A tryptophan on a β-strand is the landmark of this site, where it forms a greasy patch together with nearby phenylalanines. The target is a YchJ-like middle NTF2-like domain-containing protein from Pseudomonadota, and the binder was a 122-residue nanobody. All structures and binding outcomes here were computed, not measured.

Target sequence: MSLAHCCGPLHGGEAAPDAERLMRSRYSAFVLGNVPYLLATWHRSQRPAELTLEAGAKWLGLDIRQHRVTGADTAEVEFVARFRVGGKAVRQHERSRFVRDDGRWFYVDGDVL

Starting nanobody: QVQLVESGGGLVQAGASLRLSCAASGSFFSFGPAWMGWYRQAPGKQRELVAAISVNMPMLNYADSVKGRFTISRDRAKNMVYLQMNSLKPEDTAVYYCNFDLRSSYEEYDSWGQGTQVTVSS

Folding the sequences together gives this model.
Amino acid sequence: MSLAHCCGPLHGGEAAPDAERLMRSRYSAFVLGNVPYLLATWHRSQRPAELTLEAGAKWLGLDIRQHRVTGADTAEVEFVARFRVGGKAVRQHERSRFVRDDGRWFYVDGDVL
Amino acid sequence: QVQLVESGGGLVQAGASLRLSCAASGSFFSFGPAWMGWYRQAPGKQRELVAAISVNMPMLNYADSVKGRFTISRDRAKNMVYLQMNSLKPEDTAVYYCNFDLRSSYEEYDSWGQGTQVTVSS
Repeated sequence: MSLAHCCGPLHGGEAAPDAERLMRSRYSAFVLGNVPYLLATWHRSQRPAELTLEAGAKWLGLDIRQHRVTGADTAEVEFVARFRVGGKAVRQHERSRFVRDDGRWFYVDGDVL
Repeated sequence: QVQLVESGGGLVQAGASLRLSCAASGSFFSFGPAWMGWYRQAPGKQRELVAAISVNMPMLNYADSVKGRFTISRDRAKNMVYLQMNSLKPEDTAVYYCNFDLRSSYEEYDSWGQGTQVTVSS
């Protein structure tokens, strides 16, 4: 419910105003299992043809560490996401790259820190 | 560089199950997008994706022909990737290769095991 209020309009098709908002909406899409949204917001240069979310993954939180505008249509978002799968906690620290095409932000790829 | 060692192949009858294992070792850069998984190659055919699991995120990718029958999983503590193959069909006969694939805007890295034969008799 609270995640739906946070990100529902974006999941419904509204363009994210910046890369940080897109990142938060993609995190909530992982939590909710919204695969179509994850694929639709992935830049075509790096988008996988198919995506299935791992069953039993339990998300523990997202911590945005930095949002950096790197150009007119480019940005980076550094974050830590935590989840548990198979009884093991995972900490994903990543600086993700984003581009804006035709007024819409897309996730491209990132570096694991 | 990543070294990959497969095990678990063999000869089974149609309808049976097999579990393939892939042990990963060596030094590598854990970057997204990075995937580990299984490809297979039957005689006279191109190598094709069977299943892959993301190194970084809880994401999976299955070929349509195996969805519902095969399950990929990993033990992150042991750097192991597994392929549980149920309801095997003669069409699943192939050499199965473990793969580690890292591609980004800055680099590509691709590593393959030597392969393990799976033969499904009718």

Numbering is sequential along each chain, with no antibody scheme, and every edit is to the binder. At the start, binder M57, P58 and M59 in CDR2 covered target F30, W42, W59 and F83, while the backbones of binder P58 and L60 hydrogen-bonded to target E54 and T52. Framework residues K67 and R76 formed salt bridges with target E50 and E54, and CDR3 reached target D109 and R97.

Round 1 combined N61G in CDR2 with S104G in CDR3, and was predicted to destabilize the complex severely. Binder N61 had rested against target E50, and binder S104 had grazed target D109. The variant could not be placed reliably, perhaps because the glycines loosened both loops.

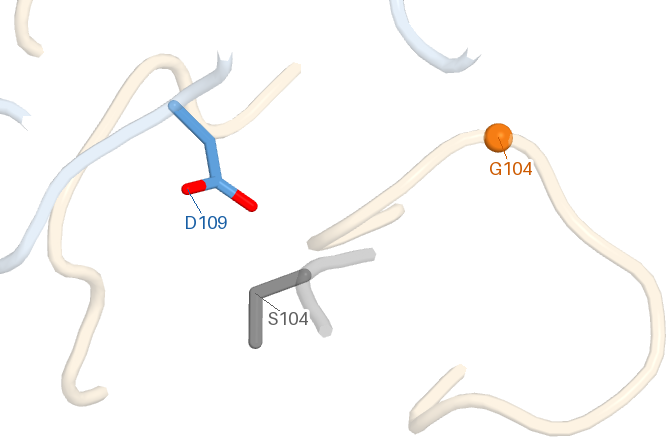
S104G near target D109, overlaid on the earlier pose, with the old side chain gray, the new one orange and target residues blue. These views use one predicted model apiece and draw its polar contacts as dashes; the text goes by what most predictions agree on, which may be fewer bonds.

Round 2 tried S30D in CDR1 and P58N in CDR2, with a large expected loss of affinity. Binder S30 had only brushed target V112, but binder P58 had lain against target A57, W59 and F83. No dependable pose remained. A polar amide is plausibly a poor substitute for a rigid, nonpolar ring in that patch.

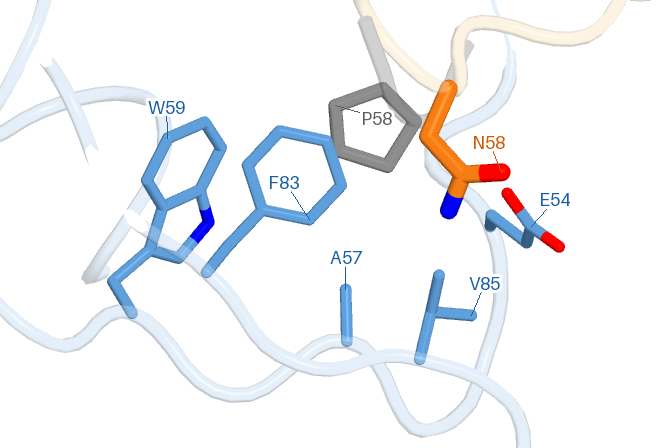
P58N overlaid on the earlier pose, with target E54, A57, W59 and F83.

In round 3, S30D with N56S in CDR2 was expected to reduce affinity. Binder N56 had made only glancing contact with target F83, Q92 and V112, and the new pose was uncertain. The aspartate may have been unwelcome near a target strand already carrying D109 and D111.

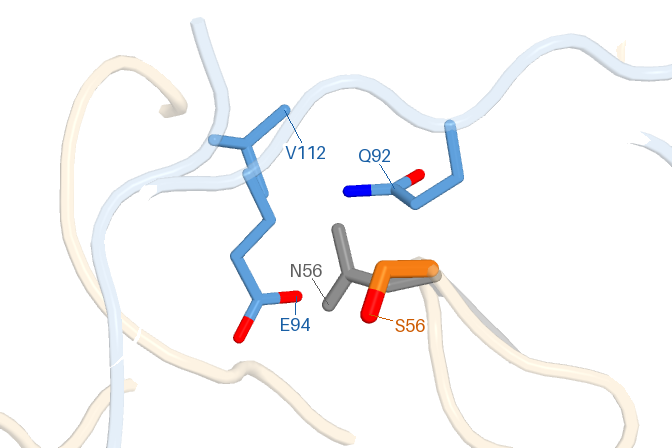
N56S with target Q92, E94 and V112.

Round 4 brought S30N and G32A into CDR1, and the pair was predicted to stabilize the complex greatly. Both positions went from faint contact to backbone-to-backbone hydrogen bonds, binder N30 with target V112 and binder A32 with target G110. Binder P33 also settled onto target W42. The edits may have shaped the loop to pair with the target's C-terminal strand, and this became the best design so far.

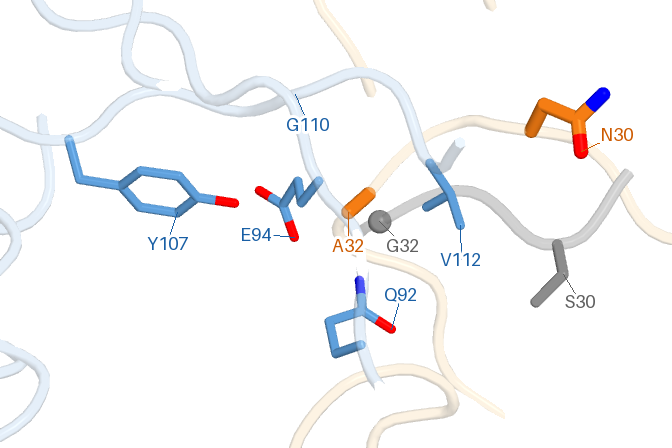
G32A and S30N with target Y107, G110 and V112.

For round 5, L60F in CDR2 and Y106S in CDR3 were expected to reduce affinity sharply. Binder F60 kept the leucine's contacts with target T52 and E54, whereas binder S106 lost the tyrosine's hold on target R97. Aromatic rings lie well against arginine, so that loss was the more visible suspect.

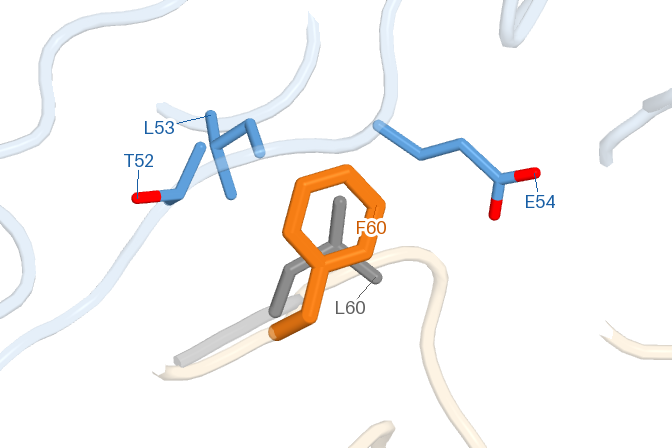
L60F with target T52, L53 and E54.

Round 6, P58A plus S104K, was predicted to be strongly destabilizing. Alanine offered less surface to target W59 and F83 than proline, and the lysine put a long, charged chain where serine had skimmed target Q46 and D109. Without a trustworthy pose, the two effects could not be separated.

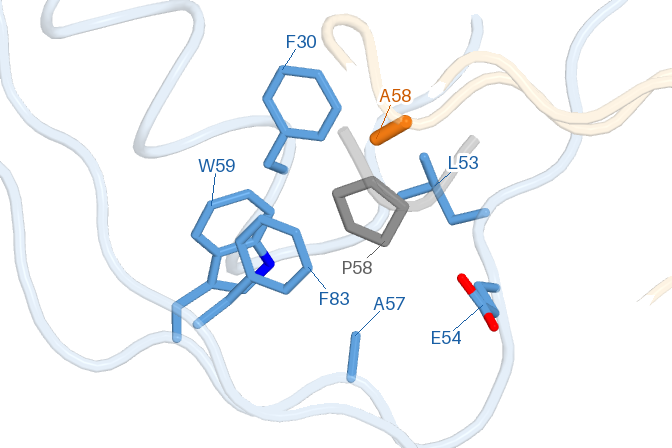
P58A overlaid on the earlier pose, with target A57, W59 and F83.

Round 7 made N30Q, F31I, S105N and Y106D together, and expected affinity fell steeply. Binder Q30 lost the backbone bond to target V112, while binder I31 in CDR1 stayed as marginal as the phenylalanine. In CDR3, binder N105 kept the backbone bond to target D109 but not the serine's additional hydrogen bond, and binder D106 made no lasting contact with target R97, despite the opposite charge.

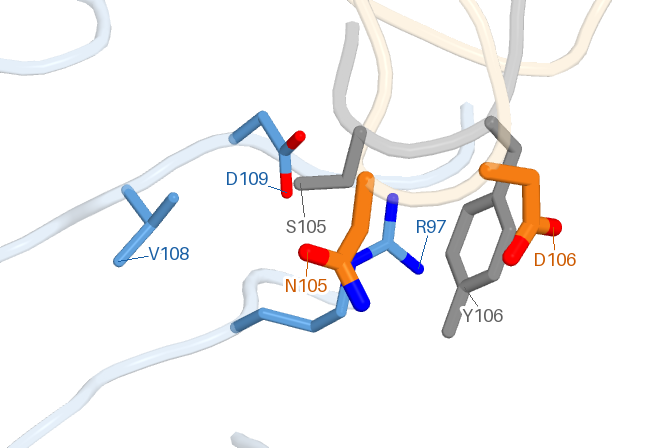
S105N and Y106D with target R97, V108 and D109.

With F31Y and M59A, round 8 was predicted to destabilize the complex badly. Binder Y31 gained packing against target D111, but binder A59 reached only target L51, where methionine had also covered F30 and W42. Binder M57 picked up target W42 while losing W59 and Q92, and binder N56 lost Q92 too. Shortening the methionine probably disturbed the whole hydrophobic cluster.

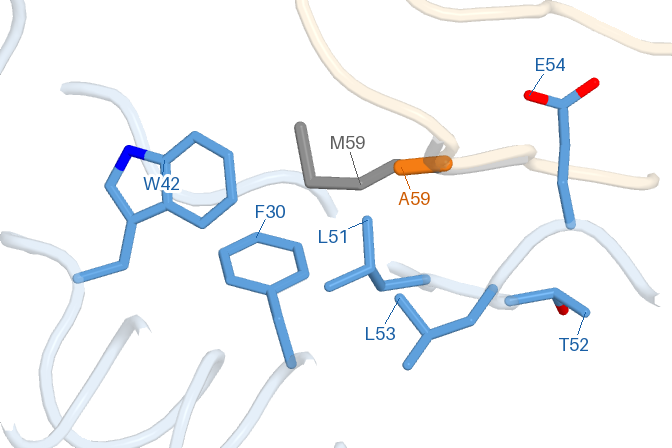
M59A with target F30, W42 and L51.

Round 9 paired A32S with L60I and was expected to enhance affinity. Binder S32 kept the backbone bond to target G110 and added a hydrogen bond to target E94, a natural partner for a hydroxyl. Binder I60 matched the leucine's contacts, though its β-branching may have suited an extended backbone. Binder N56 eased off target Q92. Both edits were carried forward as the best design so far.

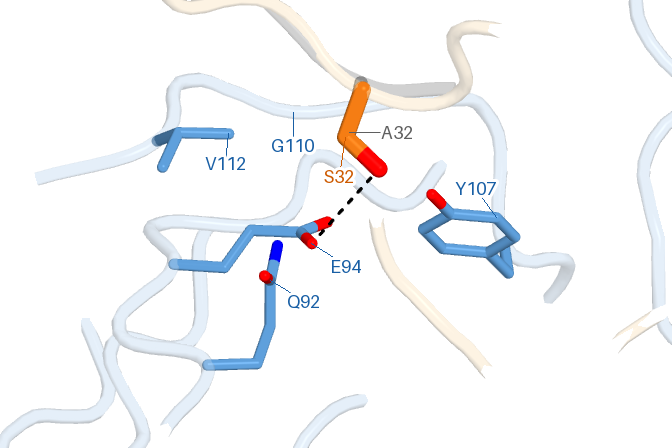
A32S with target E94, Y107 and G110.

In round 10, W35Q in CDR1 and P58E were predicted to cost a great deal of stability. Binder W35 had lain on target P48, and the glutamate brought a charge to the aromatic patch, close to acidic target E54. Either could explain why no reliable pose emerged.

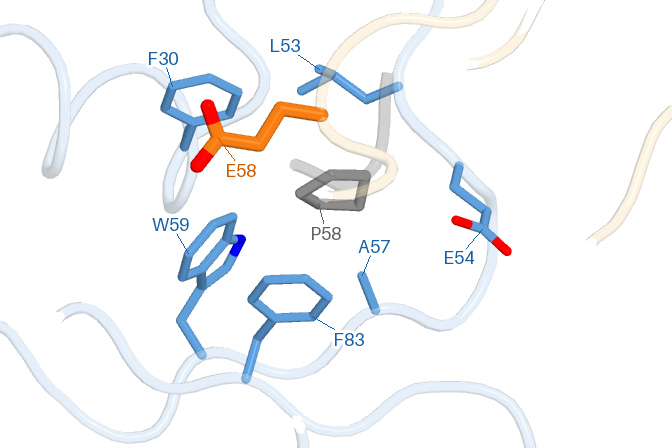
P58E overlaid on the earlier pose, with target E54, W59 and F83.

Round 11 tested N56Y and S105Q, which were expected to lower affinity. Binder Y56 gained packing on target V112, but binder Q105 retained only the backbone bond to target D109. As with asparagine, a longer side chain apparently could not reproduce the serine's bond. The salt bridge to target E54 also passed from binder R76 to R74.

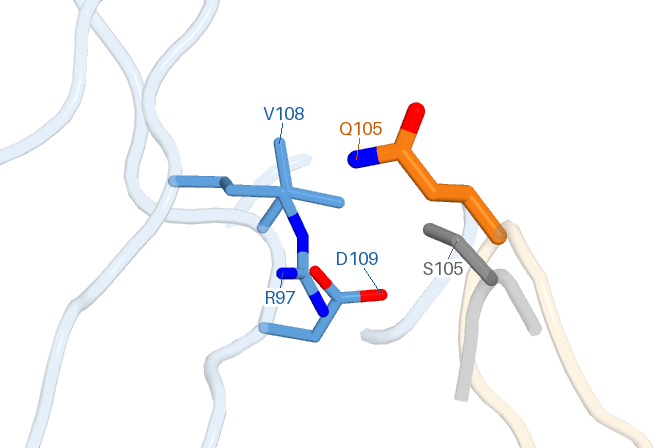
S105Q with target R97, V108 and D109.

For round 12, F31M and P58D brought a large predicted destabilization. Binder F31 had touched the target only lightly, while the aspartate again put an acid in place of the proline that met target W59 and F83. That seemed the likelier cause, though the variant had no credible pose to inspect.

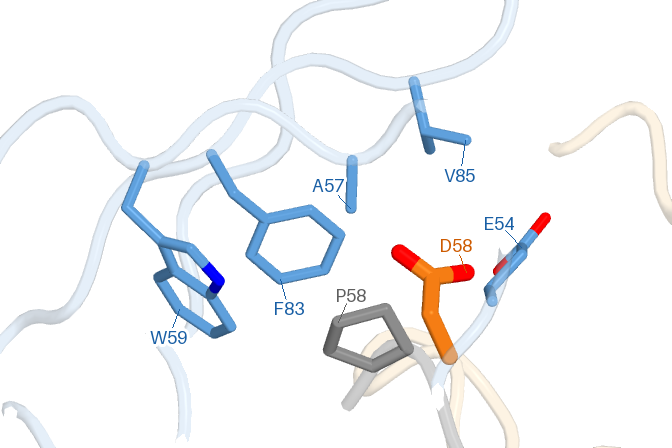
P58D overlaid on the earlier pose, with target E54, W59 and F83.

Round 13 combined F31S, N56Y, S104N and D110T, and was predicted to stabilize the complex. Binder Y56 spread its ring over target Q92 and V112, which asparagine had hardly reached. Binder S31 remained peripheral, but neighbouring S32 gained a hydrogen bond to target Y107. Binder N104 lay against target D109, as the serine by then did, and binder position 110 in CDR3 had no stable contact either way. No single edit could be credited, but the result hinted that S105Q had been the liability in round 11. This became the best design so far.

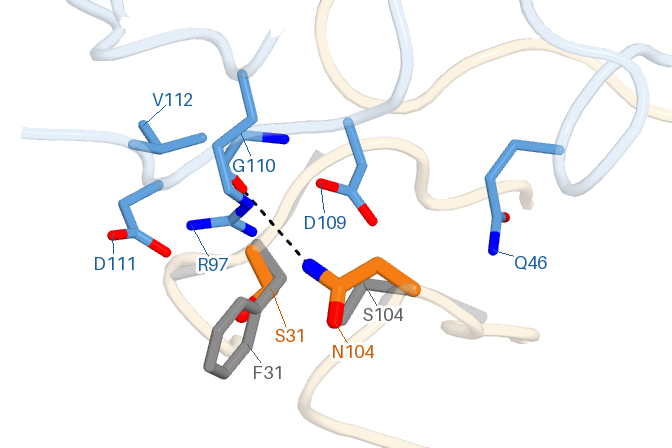
S104N and F31S with target D109, G110 and V112.

In round 14, N30S and Y56R were expected to reduce affinity. Binder S30 kept the backbone bond to target V112 but lost the asparagine's packing there. Binder R56 still covered target Q92 and V112, although a flexible, charged chain may have suited the valine less than a ring did.

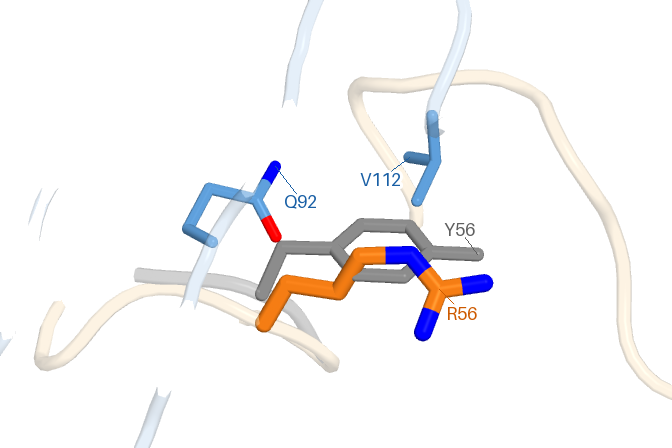
Y56R with target Q92 and V112.

Round 15 introduced S31K, P33I, P58N and N104Q, and predicted stability dropped drastically. Binder P33 had sat against target W42 and D109, and binder P58 against the aromatic patch, while binder S31 and N104 had met the C-terminal strand. The pose became unreliable, possibly because CDR1 and CDR2 each lost a proline that both packed and stiffened the loop.

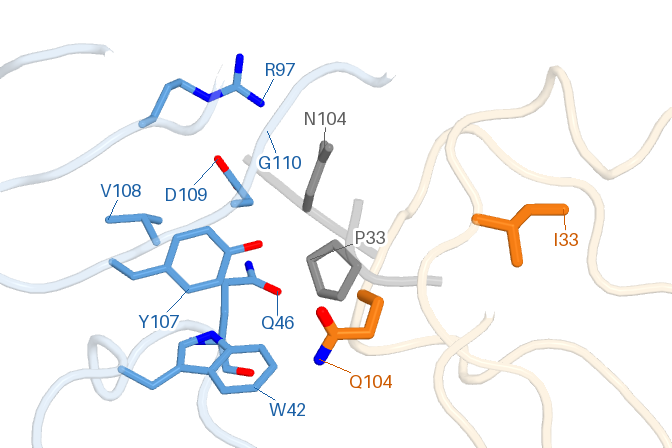
N104Q and P33I overlaid on the earlier pose, with target W42, Q46 and D109.

Round 16 tried S32A with E107R in CDR3, leaving expected affinity about the same. Binder A32 gave up the hydrogen bonds to target E94 and Y107 but held the backbone bond to G110. Binder position 107 stayed clear of the target with either charge, and the edits were not kept.

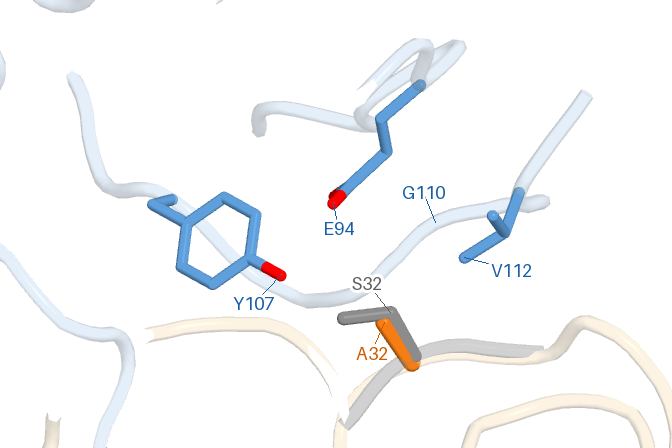
S32A with target E94, Y107 and G110.

In round 17, S32A with D101N in CDR3 had no appreciable effect on predicted stability. Again the serine's side-chain bonds went and the backbone bond stayed, while binder position 101 made no persistent contact. The hydroxyl therefore seemed dispensable in this background, which cast doubt on its share of the round 9 gain. These edits were also left behind.

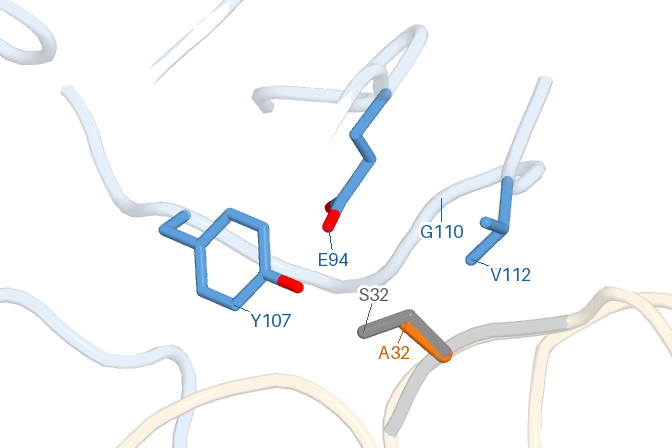
S32A alongside target E94, G110 and V112.

The overall best was the round 13 design, carrying S30N, F31S, G32S, N56Y, L60I, S104N and D110T. Its interface was modelled with confidence, and it was predicted to form a far more stable complex than the starting nanobody.

Final nanobody: QVQLVESGGGLVQAGASLRLSCAASGSFFNSSPAWMGWYRQAPGKQRELVAAISVYMPMINYADSVKGRFTISRDRAKNMVYLQMNSLKPEDTAVYYCNFDLRNSYEEYTSWGQGTQVTVSS

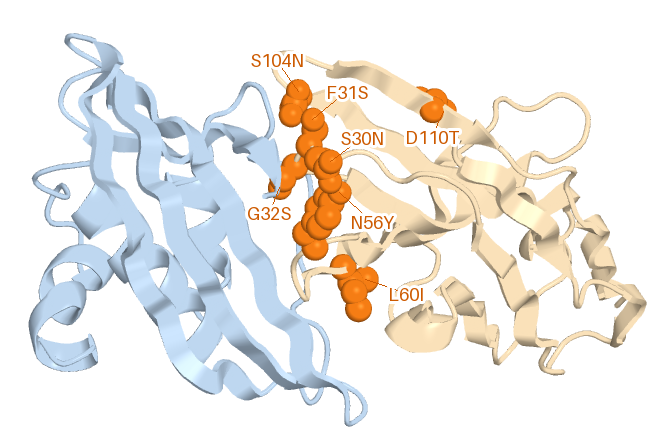
The whole final complex, with the target pale blue, the binder pale orange and side chains that differ from the start as orange spheres.

Since edits always came in groups, the lessons for single positions are inferences. The predictions favor a nonpolar CDR2 core, with binder M57, P58 and M59 covering target F30, W42, W59 and F83. Every variant that replaced binder P58 lost a reliable pose. Beside that core, they favor an aliphatic residue at binder 60, whose backbone pairs with target T52, and tyrosine at binder 56 over target Q92 and V112. The framework salt bridges to target E50 and E54 persisted in the best design, but those binder residues were never edited.

Along the target's C-terminal strand, the predictions favor backbone pairing from CDR1, with asparagine at binder 30 and either alanine or serine at 32, followed by P33 and W35 against target W42 and P48. In CDR3 they favor serine at binder 105 for target D109 and tyrosine at 106 for target R97, while binder 101 and 107 appeared tolerant. The things to avoid are acids at binder 30 or 58, any other loss of the prolines, a shortened 59, longer amides at 105, and a non-aromatic 106.